# Editing a nanobody against bovine mitochondrial acyl carrier protein

Target, the carrier domain of this protein: EGIKDRVLYVLKLYDKIDPEKLSVNSHFMKDLGLDSLDQVEIIMAMEDEFGFEIPDIDAEKLMCPQEIVDYIADKK

Starting nanobody, numbered sequentially like the target: EVQLVESGGRLVRTGGSLRLSCAASGRSISTFAMGWFRQAPGKEREVVAAIGRSGGITWHADFVKGRFTISRDNAKNTVYLQMNSLKPEDTAVYYCAAKENPLRPSYDYDYWGQGTQVTVSS

All structures and binding outcomes here are computed predictions, not laboratory measurements.

## Trial 1: S54N, I57Y, L103M, Y109D

Problem: In the binder's CDR2, Ile57 rests against target Val40, Ile43, Met44 and Glu47, while Ser54 grazes Glu47 and Glu53. In CDR3, Leu103 meets target Leu13 and Ala45, and Tyr109 skims Glu41. Together, are S54N, I57Y, L103M and Y109D an improvement or a regression?

Solution: A large predicted regression, so the starting design remains the baseline. No reliable pose emerges. Tyrosine may crowd Ile57's site, but no edit can be singled out.

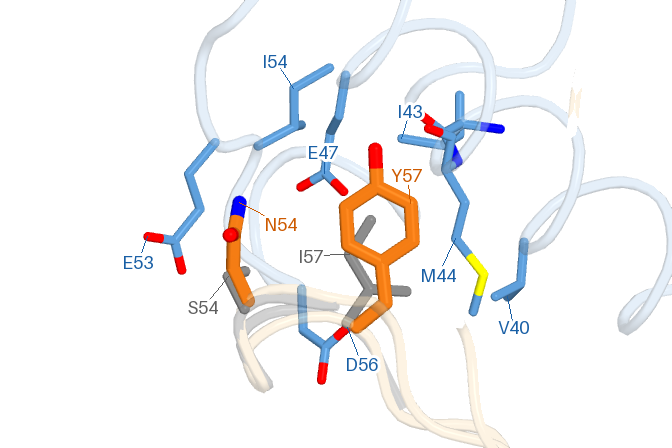
I57Y and S54N on the earlier pose, near target Met44, Glu47 and Glu53, with old side chains gray, new ones orange and target residues blue. The close-ups each come from a single predicted structure, whose polar contacts are dashed; the description keeps to bonds found in a majority of the models.

## Trial 2: P105L

Problem: CDR3's Pro105 lies against target Asp15. What does P105L do to binding strength?

Solution: Predicted strength is about the same, and the baseline stands. Leucine only brushes Asp15, suggesting that this contact matters little.

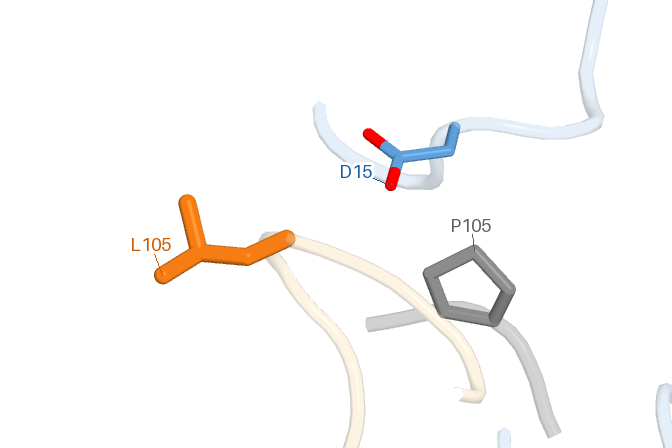
P105L beside target Asp15, with the old binder laid onto the new pose.

## Trial 3: R53K

Problem: CDR2's Arg53 forms a salt bridge with Asp48 on a target helix. Is R53K a help, a hindrance or neither?

Solution: A predicted help, and R53K joins the baseline. Lysine keeps the bridge and also packs against Asp48, so its slimmer charged tip may fit better.

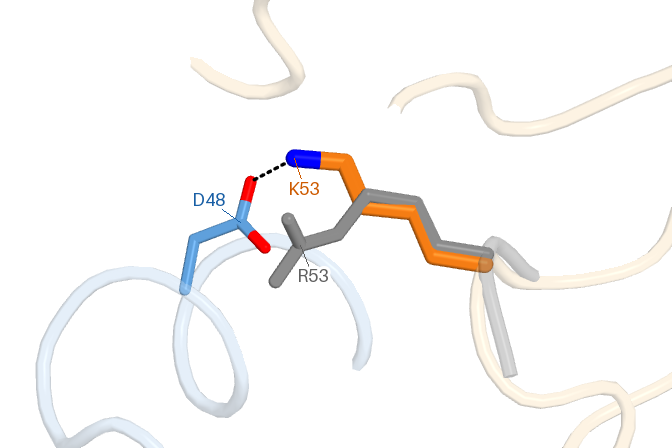
R53K beside target Asp48.

## Trial 4: W59Q

Problem: CDR2's Trp59 hydrogen-bonds to target Ser36 and covers Ser36, Leu37 and Val40. Does W59Q cost any binding?

Solution: Yes, predicted binding falls sharply, and Trp59 stays. The variant has no dependable pose. Glutamine can hydrogen-bond but probably cannot replace the broad ring on this largely nonpolar patch.

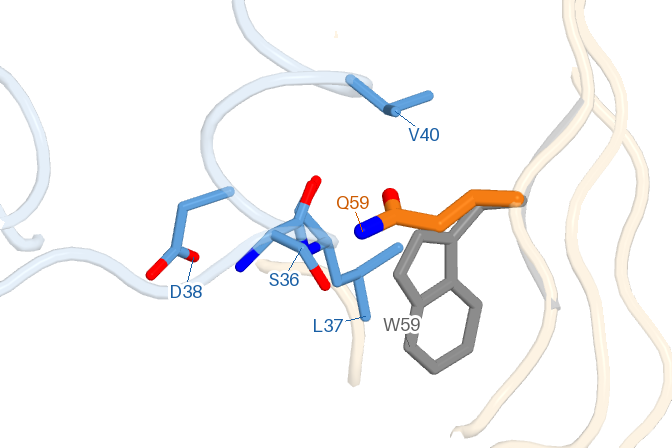
W59Q on the earlier pose, near target Ser36, Leu37 and Val40.

## Trial 5: G56L

Problem: CDR2's Gly56 shares a backbone-to-backbone hydrogen bond with target Asp56. Could G56L loosen the binder's grip?

Solution: No, the modelled grip stays much as before, and the baseline is unchanged. Leucine keeps the bond and adds contact with target Glu53. There seems to be room for a side chain, but little reward for this one.

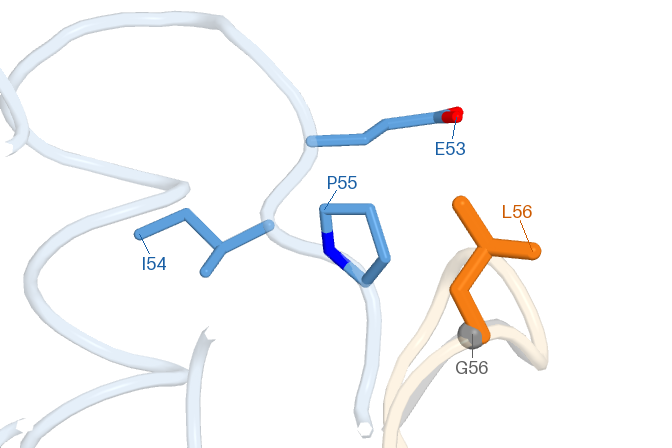
G56L near target Glu53, Ile54 and Pro55.

## Trial 6: Y107R

Problem: CDR3's Tyr107 makes only glancing contact with target Lys16. Is Y107R an improvement or a regression over the baseline?

Solution: A predicted improvement, and it is carried forward. Arginine forms salt bridges with target Asp35 and Asp38 and lies against Leu37, which probably outweighs the like charge of nearby Lys16. Binder Arg104 and Ser106 also gain contact with target Leu13 and Lys16 respectively, while binder Pro102 leaves target Asp48.

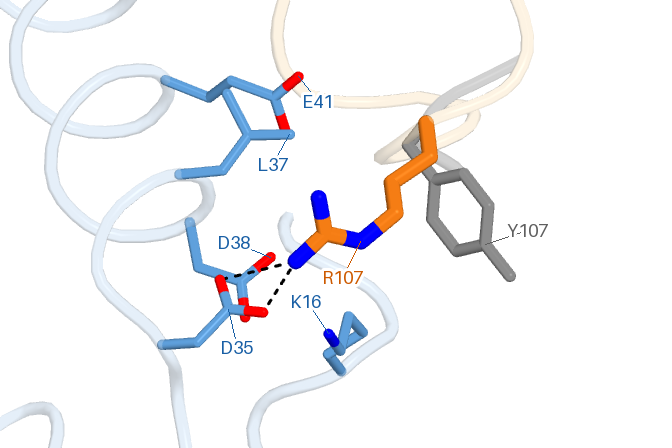
Y107R among target Lys16, Asp35, Leu37 and Asp38.

## Trial 7: G52S

Problem: CDR2's Gly52 just reaches target Met44. How does G52S affect binding strength?

Solution: Computed strength is essentially unaffected, so Gly52 remains. Serine presses against Met44, perhaps offset by binder Ile57 losing target Val40 and binder Leu103 losing target Tyr14.

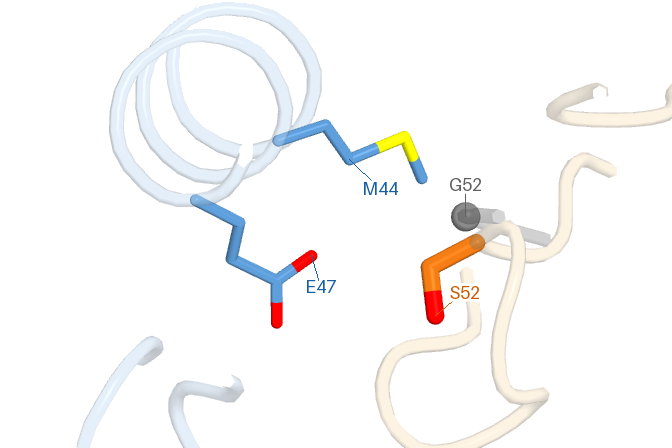
G52S near target Met44 and Glu47.

## Trial 8: I51P, G56E, T58V, S106D

Problem: Binder Ile51 grazes target Met44, binder Gly56 and Thr58 hydrogen-bond to target Asp56, and binder Ser106 meets target Tyr14 and Lys16. Do I51P, G56E, T58V and S106D together help, hinder or do neither?

Solution: They are a major predicted hindrance and are dropped. No trustworthy pose is available to explain why. Proline could distort the strand, valine lacks threonine's hydroxyl, and new negative charges may repel this acidic target.

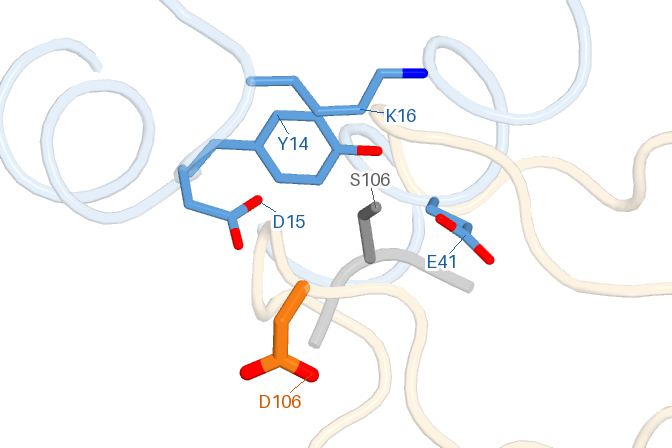
S106D on the earlier pose, near target Tyr14, Asp15, Lys16 and Glu41.

## Trial 9: W59P

Problem: Binder Trp59 still spans target Ser36, Leu37 and Val40. Does W59P cost anything in binding?

Solution: Yes, the predicted loss is large, and the baseline holds. The variant cannot be placed with confidence. Proline removes the aromatic surface and its hydrogen bond, and may also strain the backbone.

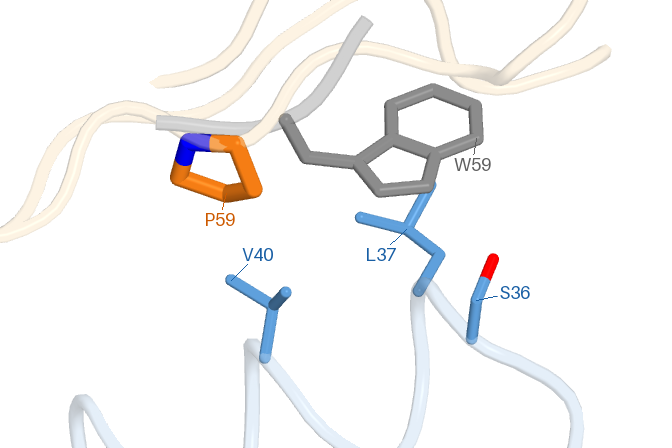
W59P with target Ser36, Leu37 and Val40.

## Trial 10: T31D, G56S, P102I, P105F

Problem: CDR1's Thr31 and CDR3's Pro105 have no steady partner in this baseline. Binder Gly56 bonds to target Asp56, and binder Pro102 rests on target Met44 and Ala45. Could T31D, G56S, P102I and P105F weaken the grip?

Solution: No, the predicted grip is about as before, and none is kept. Ser56 adds hydrogen bonds to target Glu47 and the Ile54 backbone. Ile102 retains only Met44, while Asp31 and Phe105 find no lasting contact. Binder Ile57 and Ser106 lose target Val40 and Lys16 respectively, so gains and losses may cancel.

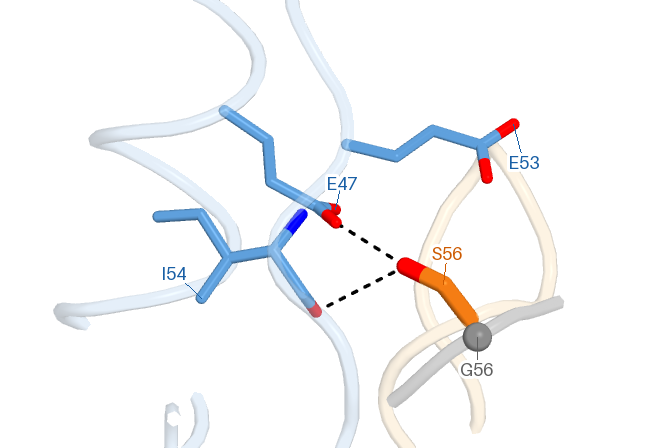
G56S near target Glu47, Glu53 and Ile54.

## Trial 11: P102L

Problem: Binder Pro102 sits on the target helix at Met44 and Ala45. Is P102L an improvement or a regression?

Solution: Neither; it is predicted to perform on par and is not adopted. Leucine keeps both contacts. Binder Leu103 trades target Val10 and Ala45 for Leu13 and a backbone hydrogen bond with Asp15, suggesting that the loop shifts without net benefit.

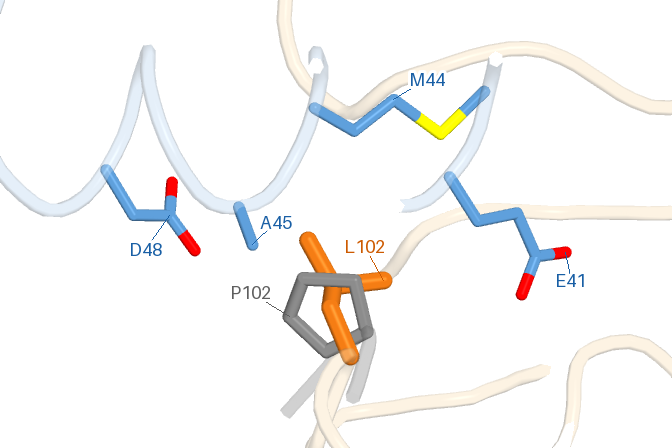
P102L near target Met44 and Ala45.

## Trial 12: I51Y, G56F, I57V, T58A

Problem: Binder Ile57 nestles among target Val40, Ile43, Met44 and Ala59. Its neighbours Gly56 and Thr58 bond to target Asp56, and binder Ile51 skims Met44. What is the impact of I51Y, G56F, I57V and T58A?

Solution: Predicted binding strength decreases greatly, and all are discarded. Tyr51 still skims Met44. Phe56 meets target Phe52 and Glu53 but loses the backbone bond, while Val57 and Ala58 make only faint contact. Losing both the packing and the Asp56 bonds is a plausible cause, though no edit is isolated.

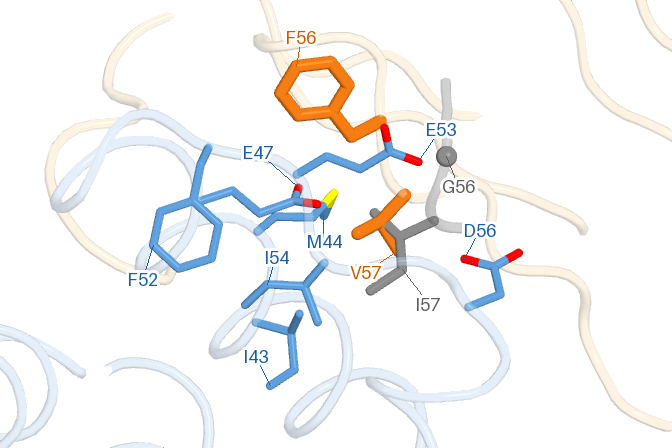
I57V and G56F near target Ile43, Met44, Phe52, Glu53 and Asp56.

## Trial 13: W59I

Problem: Binder Trp59 bonds to target Ser36 and shields Leu37 and Val40. What is the verdict on W59I: help, hindrance or neither?

Solution: A severe predicted hindrance, so tryptophan is retained. No convincing pose results. With glutamine and proline also faring badly, the site likely needs tryptophan's size, flatness or hydrogen bond as well as hydrophobicity.

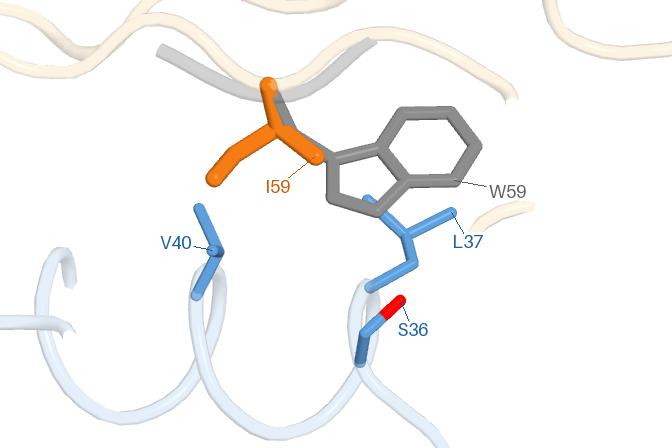
W59I on the earlier pose, near target Ser36, Leu37 and Val40.

## Trial 14: A50V, G56S, P102G, R104K

Problem: In CDR2, Ala50 lightly touches target Leu37 and Met44, and Gly56 bonds to target Asp56. In CDR3, Pro102 meets target Met44 and Ala45, and Arg104 meets target Leu13. Do A50V, G56S, P102G and R104K cost any binding?

Solution: No, predicted binding improves, and all four enter the baseline. Val50 packs against Leu37 and Met44, Ser56 adds a hydrogen bond to target Glu47, and Lys104 keeps Leu13. Gly102 merely brushes target Asp48, and binder Leu103 loses its packing. Valine may fill a nonpolar gap while glycine lets CDR3 resettle, but the credit belongs to the set.

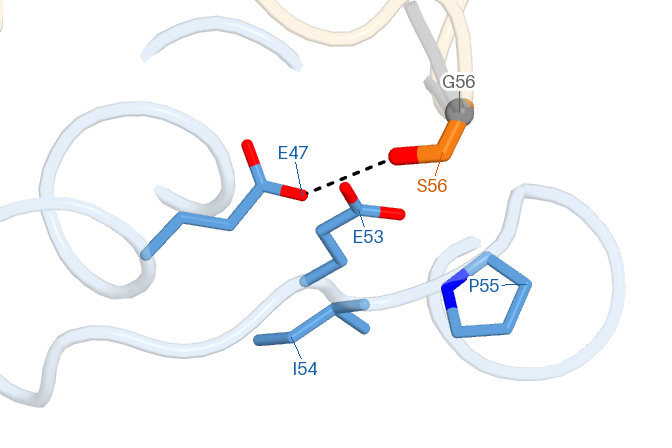
G56S near target Glu47, Glu53, Ile54 and Pro55.

## Trial 15: L103N

Problem: CDR3's Leu103 now grazes target Val10, Leu13 and Glu49. Could L103N cost the binder some grip?

Solution: No, the modelled grip tightens, and L103N is kept. Asparagine lies against Glu49 and hydrogen-bonds to it. An amide probably suits this acidic neighbour better than a loosely packed leucine does.

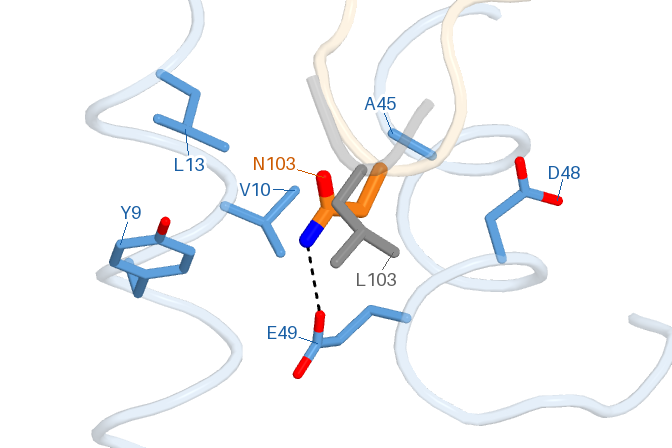
L103N near target Val10, Leu13, Asp48 and Glu49.

## Trial 16: P105I

Problem: CDR3's Pro105 now sits among target Val10, Leu13, Tyr14, Ile42 and Ala45. Is P105I an improvement or a regression?

Solution: Neither; predicted binding is on par, and proline stays. Isoleucine contacts target Val10, Leu11, Tyr14, Glu41 and Ile42, so this mostly nonpolar patch seems to accept either shape.

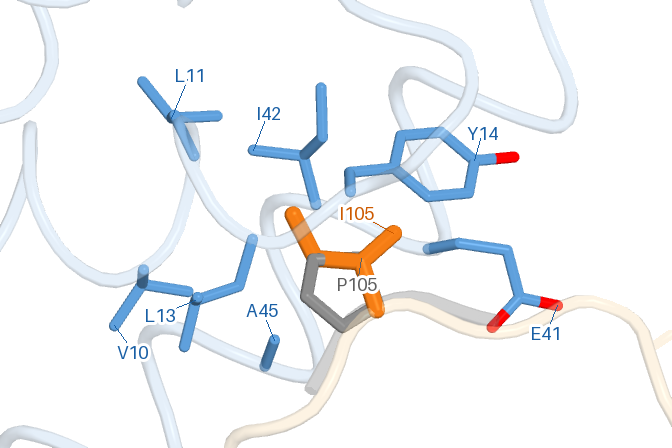
P105I among target Val10, Leu11, Tyr14 and Ile42.

## The final design

The best design carries A50V, R53K, G56S, P102G, L103N, R104K and Y107R. It is predicted to bind far better than the start, with a confidently modelled interface.

Final sequence: EVQLVESGGRLVRTGGSLRLSCAASGRSISTFAMGWFRQAPGKEREVVAVIGKSGSITWHADFVKGRFTISRDNAKNTVYLQMNSLKPEDTAVYYCAAKENGNKPSRDYDYWGQGTQVTVSS

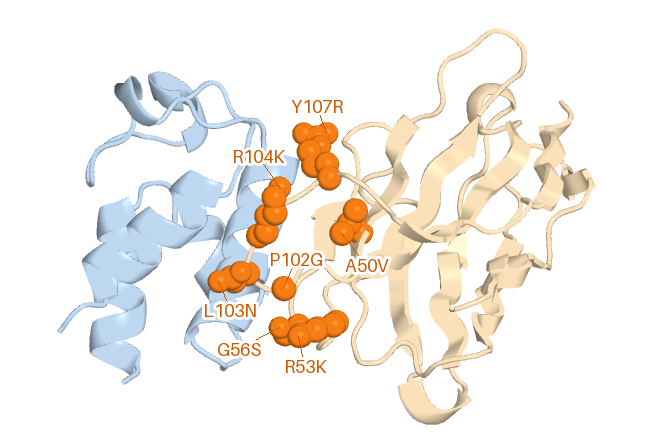
The final complex, with the target pale blue, the binder pale orange and side chains that differ from the start as orange spheres.

## What this target wants from a binder

The predictions favor a nonpolar core: binder Trp59 over target Leu37 and Val40, with binder Val50 and Ile57 around target Met44. Binder Pro105 covers another patch near target Val10 and Ile42, where isoleucine also serves.

Around that core, they favor partners for the target's acids. The binder's positive Lys53, Lys99 and Arg107 pair with target Asp48, Glu41 and the Asp35–Asp38 pair, respectively. Its small polar Ser56, Thr58 and Asn103 hydrogen-bond to target Glu47, Asp56 and Glu49.

Binder positions 52, 56, 102 and 105 tolerate some variation. The predictions argue against replacing Trp59, and against combined edits that strip away Ile57's packing and the hydrogen bonds to target Asp56.